Reshaping a minibinder for a Parasutterella peptidase

The target is a peptidase S26 domain-containing protein from Parasutterella, possibly a single domain of it.

Target sequence: MSRMKAHPRVFWHRLKDHVRRFGWIWLAVFLILSLVNHRWHLALNRSHSLPFKLFAIERGQKEVKVGDYVAFEPKPSAVGGYRLTFIKEVGCGPGQTLTRENRTFYCDGKELTTAKERALNGNPLVATQPQVLGEDQYFVRGTHKDSYDSRYEAFGLIDRCRFSGKAHPLF

Starting binder: MSEEELEELRKRIKELQEIAHGMPKIFVVYDPPFEEVGEGKYSEKTLLIMEKVEKLQIFLNKIVLFLYFFFFHFL

A model of the two together, with the target as the first chain:
């Protein structure tokens, strides 16, 4: 009597044993990855504002300090640009003193950035006024000279409630 | 691009956005060219990037869905 090659039955039995022994591991890995994916977004940097190419956004993390990167939604949105985000560096935070000499900004005396007088289209740009930042106010900036950020009054200081999350540069 | 071509691109992006959802969610960092400041419309360069990112998200969603059905079908 030759050895029966019941390939479908033997394969099924081996598959069922594998799932029974490792099914909880598979489920646990899937749930962990789902939770991680729910709390994190990726952002591709195609702008000149910051030197990094890819960011990970930690959703809901709004506690940030000077030197951290923050993500927040741009306004307005004519097409529904819900995949667009600002990512800027915190230059000055609540309770700190934002000063300006000519068009160069300082946070508690530390030099931050310089506002340009005109946009590339020729429109004048009004520099943000010196002030002591309020409890939830942040001065955010990019490192590039052409970055559109808190150095300009129309962009303004960013309130903590606008943050969608903390951004972590990956590379 | 002409204004008609830009409007068709905006319409196509809106259609893509309705089906482009999934994990991981991919964003693009926005830093408007100054001609966009205060206009409420995105430039051609920004619109082209938006279209590419929406298409990338759809492609990624298909890969994830295929792997999900493939592996869970063998479990």
């Amino acid at each position: 009597m030759s050895r029966m090659k019941a390939h479908p039955r033997v394969f099924w039995h081996r598959l069922k044993d594998h799932v029974r022994r490792f099914g909880w591991i598979w489920l646990a890995v899937f749930l962990i990855l789902s939770l991680v994916n729910h709390r994190w977004h990726l952002a591709l940097n195609r702008s000149h504002s910051l030197p990094f190419k890819l960011f990970a956004i930690e959703r809901g993390q709004k506690e940030v300090k000077v030197g951290d990167y923050v993500a927040f939604e741009p306004k307005p949105s004519a097409v529904g640009g819900y995949r667009l985000t600002f990512i800027k560096e915190v230059g000055c935070g609540p309770g700190q003193t934002l000063t300006r000499e000519n068009r160069t900004f300082y946070c508690d005396g530390k030099e931050l950035t310089t506002a340009k007088e005109r946009a590339l289209n020729g429109n004048p740009l009004v520099a943000t006024q010196p002030q002591v930042l309020g409890e939830d106010q942040y001065f955010v900036r990019g490192t590039h000279k052409d970055s559109y950020d808190s150095r300009y009054e129309a962009f303004g200081l960013i309130d903590r409630c606008r943050f969608s999350g903390k951004a972590h540069p990956l590379f | 691009m002409s204004e008609e071509e830009l409007e068709e691109l905006r319409k196509r992006i809106k259609e893509l956005q309705e089906i482009a959802h999934g994990m991981p969610k991919i964003f693009v960092v926005y830093d408007p060219p100054f001609e966009e400041v205060g206009e409420g419309k995105y430039s051609e360069k920004t619109l082209l990037i938006m279209e590419k990112v929406e298409k990338l998200q759809i492609f990624l969603n298909k890969i994830v869905l295929f792997l999900y059905f493939f592996f869970f079908h063998f479990l």

All structures and binding changes here are computer predictions, not laboratory measurements.

Problem. The starting binder is the first reference, the design to beat. Step 1 mutates Y to T at position 42 and F to V at position 74. Loop residue Y42 hydrogen-bonds to target S77 and lies against V79 and L84; helical F74 grazes target V19. Does the variant retain less affinity?

Solution. Yes, it is predicted to retain less, so the reference stays. The binder shifts, T42 only brushes target Y82, and V74 has no lasting contact. Losing the broad tyrosine ring may be the cost, though neither mutation is tested alone.

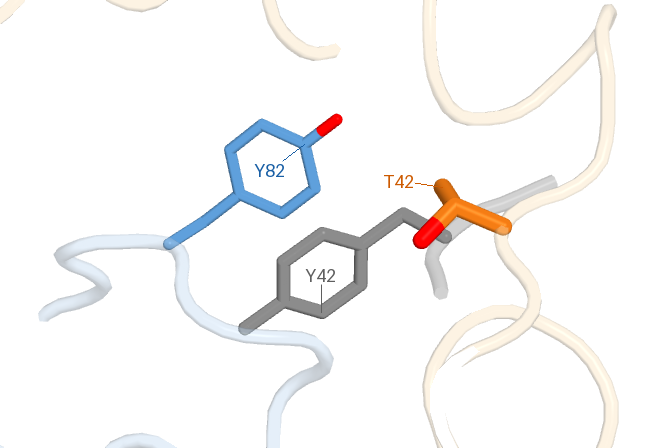
Y to T at position 42 near target Y82, with the old binder overlaid on the new pose (old side chain gray, new orange, target blue). Dashes in these pictures mark polar contacts in a single prediction; the text goes by what most predictions agree on, which may be fewer bonds.

Problem. Step 2 mutates K to Y at position 25. This loop lysine rests against target H41 and pairs its backbone with L42. Which direction would binding move?

Solution. Upward, most likely, and the variant becomes the reference. Y25 only skims target N37, H41 and L42, but the binder shifts: its V28 meets target L44 and R46, and its V29 pairs with the R46 backbone. The benefit probably comes from this reseated strand.

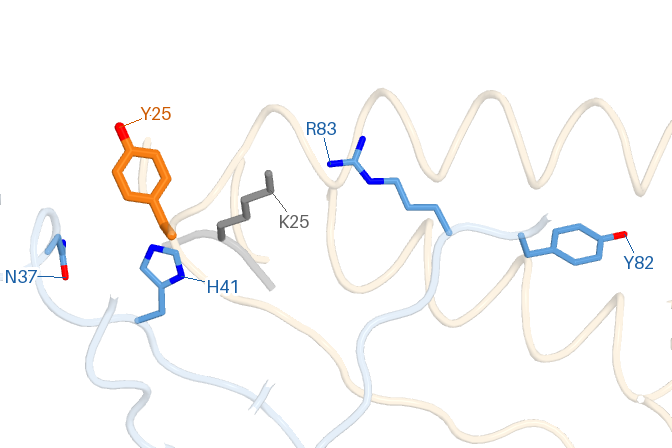
K to Y at position 25, with target N37, H41, Y82 and R83.

Problem. Step 3 mutates E to Y at position 18, V to D at 28 and D to L at 31. Helical E18 forms a salt bridge with target R83, and strand residue V28 contacts target L44 and R46. Loop residue D31 hydrogen-bonds to target S47 and S49 and bridges to K88. Does the variant hold on more tightly?

Solution. Seemingly not; its predicted grip loosens greatly, and it is discarded. Y18 loses contact, D28 moves to target H41, L31 moves to target L44 and R46, and binder F27 loses its backbone pairing. The strand appears to slip out of register, plausibly because it gains a charge while the loop loses its acidic anchor.

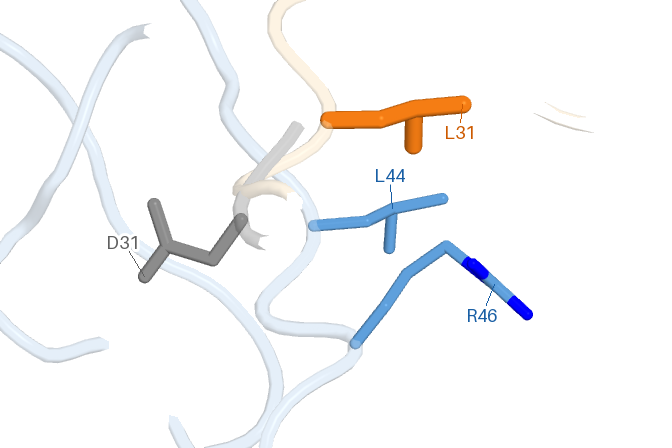
D to L at position 31, with target L44 and R46 and the old binder overlaid on the new pose.

Problem. Step 4 mutates E to S at position 54 and L to I at 75. Helical E54 grazes target R83 and L84; terminal L75 grazes target V19 and L27. Is less affinity retained?

Solution. No, predicted affinity is about the same, and the reference stands. S54 makes no steady contact, while I75 settles against target W26 and L27. Both positions seem peripheral.

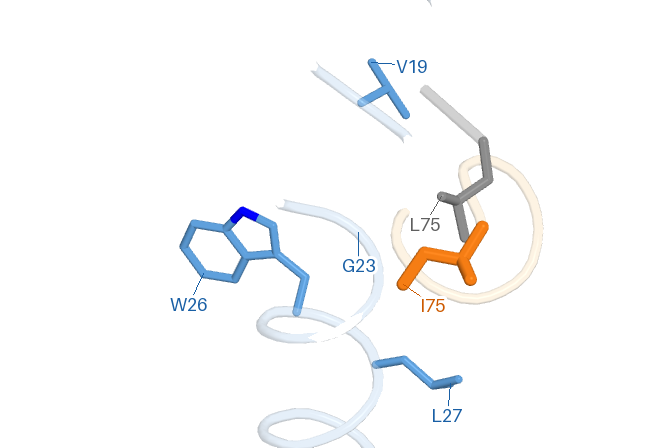
L to I at position 75, with target V19, G23, W26 and L27.

Problem. Step 5 mutates Y to N at position 30, a loop site lightly touching target R46, S47, T85 and F86. Where would binding move?

Solution. Probably nowhere; the prediction stays flat and the reference is unchanged. N30 still brushes target R46 and T85. The ring apparently contributes little in this pose.

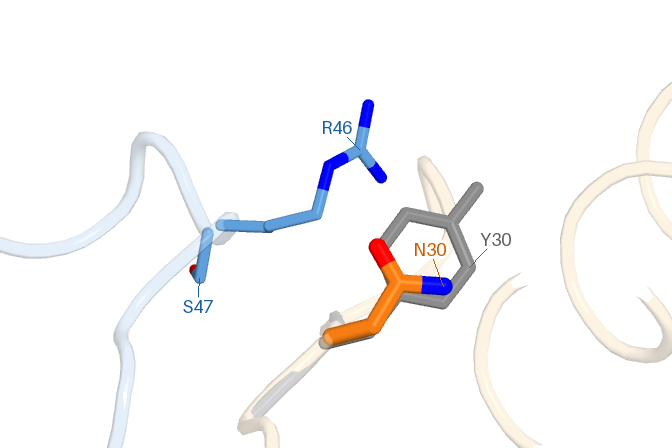
Y to N at position 30, with target R46 and S47.

Problem. Step 6 mutates I to W at position 13, Y to I at 42 and L to V at 56. Helical I13 leans on target Y82. Y42 now contacts target V79 and Y82 and hydrogen-bonds to the V79 backbone, while helical L56 grazes target L44. Is the hold tighter?

Solution. Seemingly not; the modelled grip loosens, so the mutations are dropped. W13 reaches target Y82 and L84, V56 loses contact, and I42 keeps only target Y82. Isoleucine cannot supply tyrosine's hydrogen bond, which with step 1 suggests that Y42 matters.

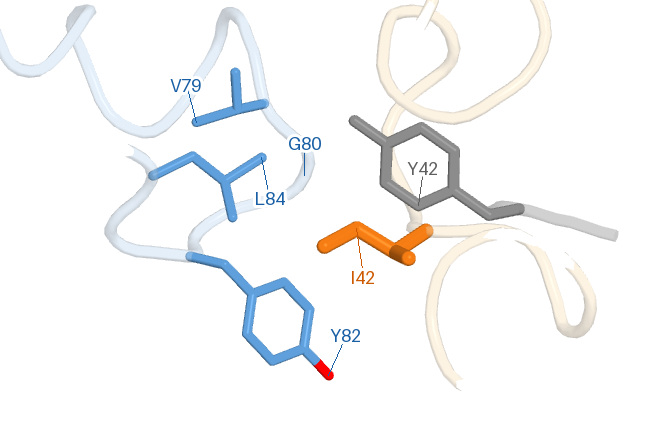
Y to I at position 42, with target V79, G80, Y82 and L84.

Problem. Step 7 mutates Q to A at position 17, F to R at 27 and G to I at 38. Helical Q17 contacts target Y82 and hydrogen-bonds to the R83 backbone. Strand residue F27 lies against target H41 and A43 and pairs with L42 and L44. G38, in the second helix, has no steady partner. Does the variant retain less affinity?

Solution. No, it is predicted to hold more, and all three mutations enter the reference. A17 merely brushes target R83, R27 preserves the phenylalanine's contacts, and I38 reaches target A119 and Y148. Filling that space with a hydrophobic side chain is a plausible gain, but the credit cannot be separated.

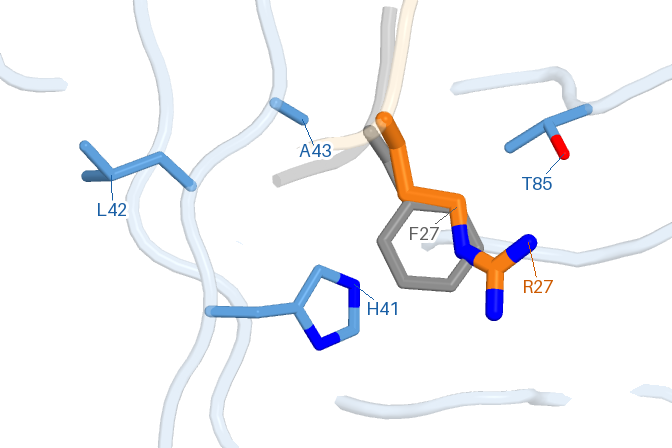
F to R at position 27, with target H41, L42, A43 and T85.

Problem. Step 8 mutates F to K at position 34, E to F at 35 and F to M at 71, all in helices. F34 nestles among target K116, L125, D146, S147, Y148 and Y152. E35 bridges to target K116 and hydrogen-bonds to the L120 backbone. F71 rests on target W26 and F30. Which way would binding go?

Solution. Sharply downward, by prediction, and the reference stays. The variant cannot be placed reliably, so its contacts are unknown. Putting a charge into a partly aromatic pocket while removing the neighboring salt bridge could unseat the second helix.

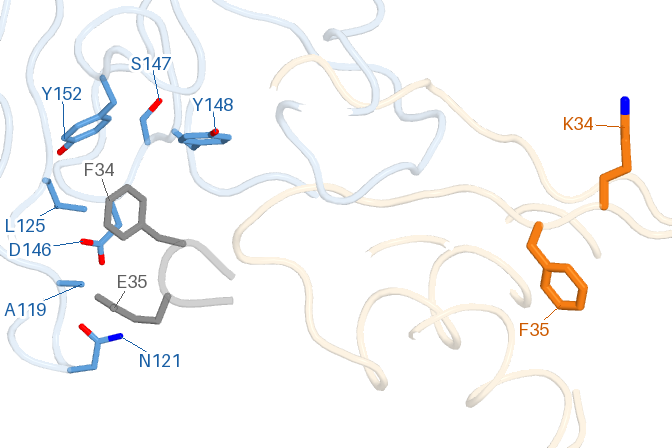
F to K at position 34 and E to F at 35, overlaid on the earlier pose, with target A119, L125, Y148 and Y152 among those drawn.

Problem. Step 9 mutates H to L at position 21 and Y to R at 25. H21, in the first helix, contacts target E73, R83 and L84 and hydrogen-bonds to T85. Y25 lies against target N37 and pairs with L42. Does the variant grip more tightly?

Solution. Seemingly not; the computed grip is far looser, and it is set aside. No dependable binding arrangement emerges. Leucine cannot replace histidine's hydrogen bond, and arginine may undo the benefit of Y25; either could be responsible.

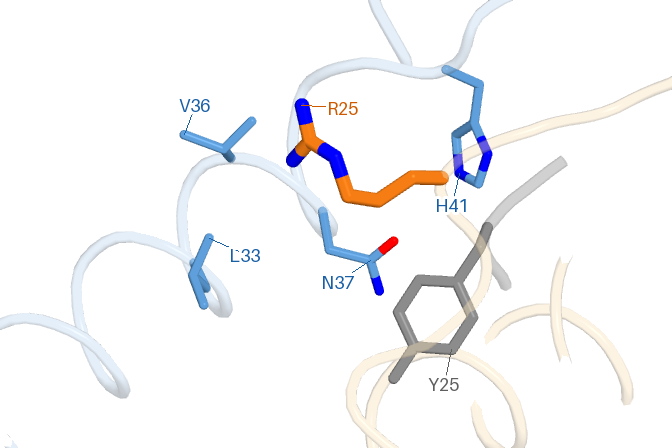
Y to R at position 25, with target L33, V36, N37 and H41.

Problem. Step 10 mutates I to V at position 26 and E to L at 35. Strand residue I26 grazes target L42, while E35 has its polar links to target K116 and L120. Does less affinity remain?

Solution. Yes, far less is predicted, and the reference holds. Again the binder's placement is uncertain. Since the valine change is conservative, and step 8 also made position 35 hydrophobic, the lost glutamate is the likelier cause.

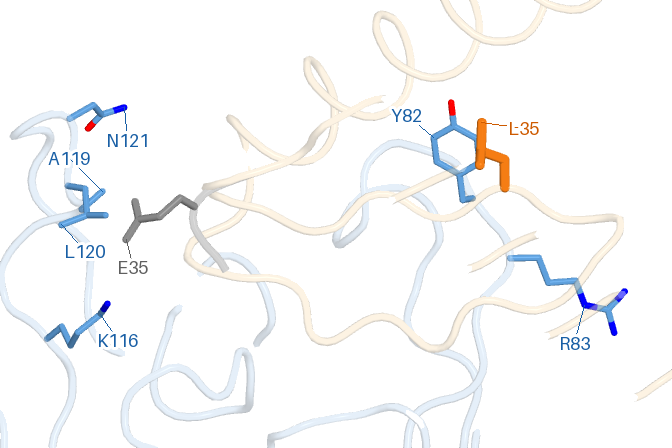
E to L at position 35, overlaid on the earlier pose, with target K116, A119, L120 and N121 among those drawn.

Problem. Step 11 mutates R to W at position 10, P to D at 24 and P to W at 32. Helical R10 skims target Y82. In the loops, P24 hydrogen-bonds through its backbone to target R59, and P32 sits against target L84 and F86. How would binding shift?

Solution. Downward, most likely, so nothing is kept. W10 meets target Y82 and D24 adds a salt bridge to target R59, but W32 loses target F86 and binder H21 loses target E73 and L84. Replacing rigid prolines may disturb the loops more than new contacts repay.

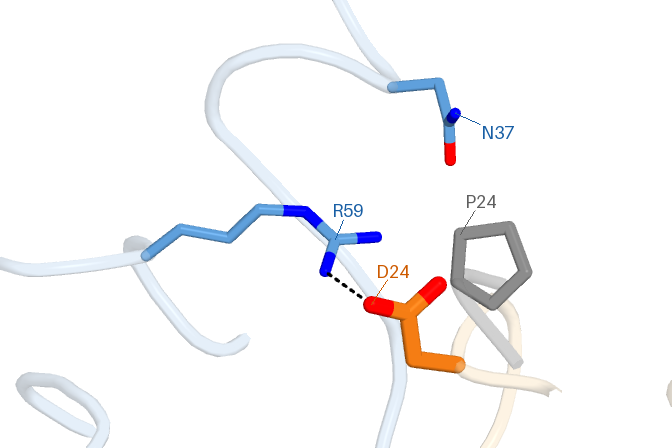
P to D at position 24, with target N37 and R59.

Problem. Step 12 mutates H to F at position 21 and R to S at 27. H21 sits against target E73, R83, L84 and T85; R27 contacts target H41 and A43 and pairs with L42 and L44. Does the variant hold on more firmly?

Solution. Seemingly not; its predicted hold weakens greatly, and it is rejected. S27 keeps the pairing and hydrogen-bonds to target H41. F21 finds no steady partner, however, and the first helix loses contacts with target Y82 and R83. As in step 9, the missing histidine is a suspect.

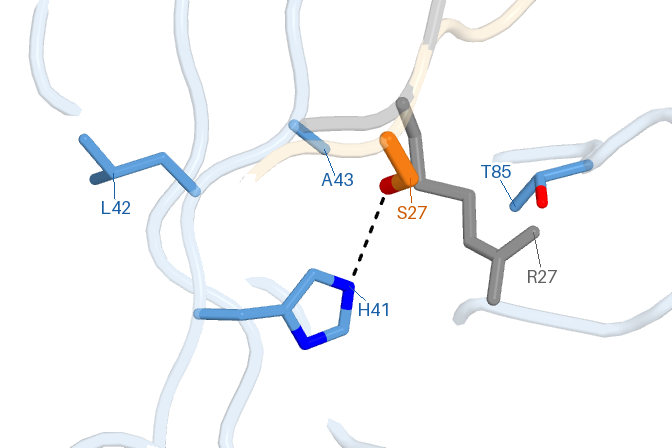
R to S at position 27, with target H41, L42, A43 and T85.

Problem. Step 13 mutates L to E at position 56, where leucine just reaches target L44. Is affinity lower?

Solution. No, it is predicted to be about the same, leaving the reference in place. E56 forms a salt bridge with target R46, but the pairing may only offset the cost of shedding water from both charges.

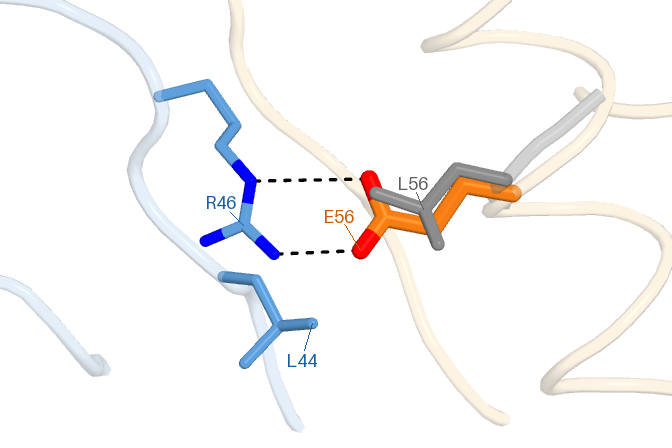
L to E at position 56, with target L44 and R46.

Problem. Step 14 mutates V to A at position 37 and Y to H at 68, both in helices. V37 contacts target V79 and Y148, and Y68 lies on target F30. Which direction would binding take?

Solution. Probably neither; the prediction is roughly level, and the reference stays. A37 keeps target Y148 and H68 keeps target F30, so smaller side chains seem adequate here.

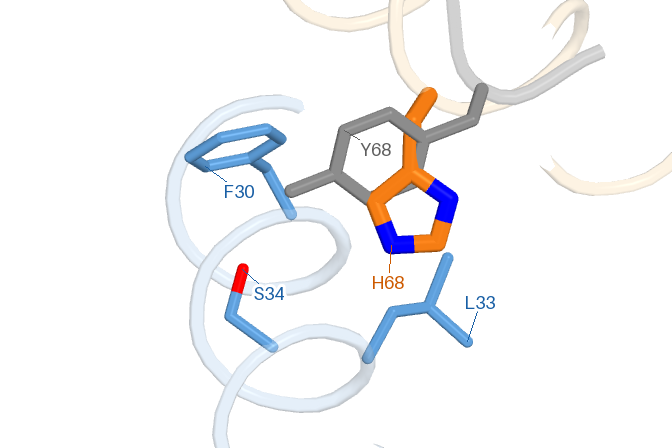
Y to H at position 68, with target F30, L33 and S34.

Problem. Step 15 mutates V to I at position 28 and D to E at 31. V28 contacts target R46. D31 hydrogen-bonds to target S47 and S49, touches F86 and bridges to K88. Does the variant hold on more tightly?

Solution. Seemingly yes, by prediction, and it becomes the reference. I28 contacts target L44 as well as R46. E31 retains the polar links and adds a hydrogen bond to the target Y148 backbone. Each mutation preserves chemistry while extending reach, and either may provide the gain.

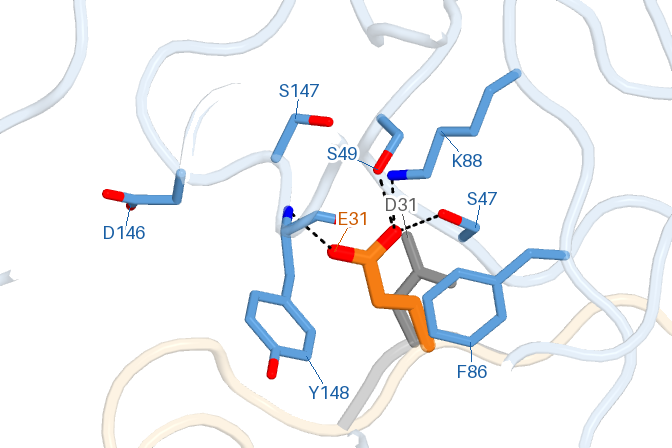
D to E at position 31, with target S47, S49, F86, K88 and Y148 among those drawn.

This is the best design overall, combining the mutations of steps 2, 7 and 15. It has a confidently modelled interface and is predicted to bind far better than the start.

Final binder: MSEEELEELRKRIKELAEIAHGMPYIRIVYEPPFEEVIEGKYSEKTLLIMEKVEKLQIFLNKIVLFLYFFFFHFL

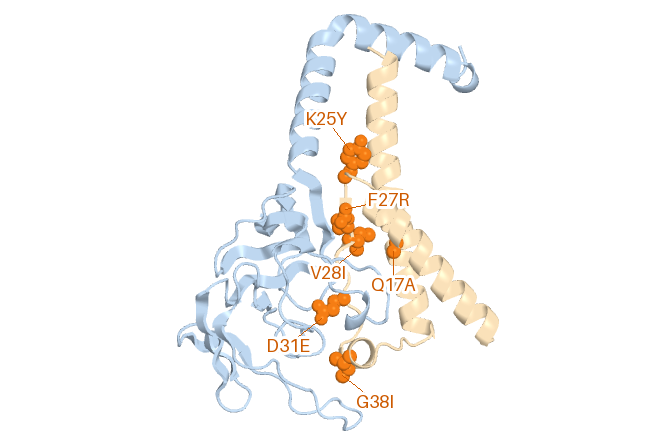
The whole final complex, with the target pale blue, the binder pale orange and side chains that differ from the start as orange spheres.

The predictions favor a binder whose residues 25 to 29 pair backbones with target L42, L44 and R46, with tyrosine at 25 and a branched hydrophobic residue at 28. They favor an acid at 31 for target S47, S49 and K88. The second helix appears to need aromatic F34 and hydrophobic I38 against target L125 and Y148, with E35 facing target K116. Binder H21 and Y42 seem suited to the target's V79 to T85 stretch because they combine a ring with hydrogen bonding.

Binder positions 30, 37, 54, 56, 68 and 75 look tolerant. The predictions argue against purely hydrophobic replacements at 21, 31 or 35, a charge at 28 or 34, a smaller residue at 42, and replacing the loop prolines, although each of these warnings comes from mutations made in combination.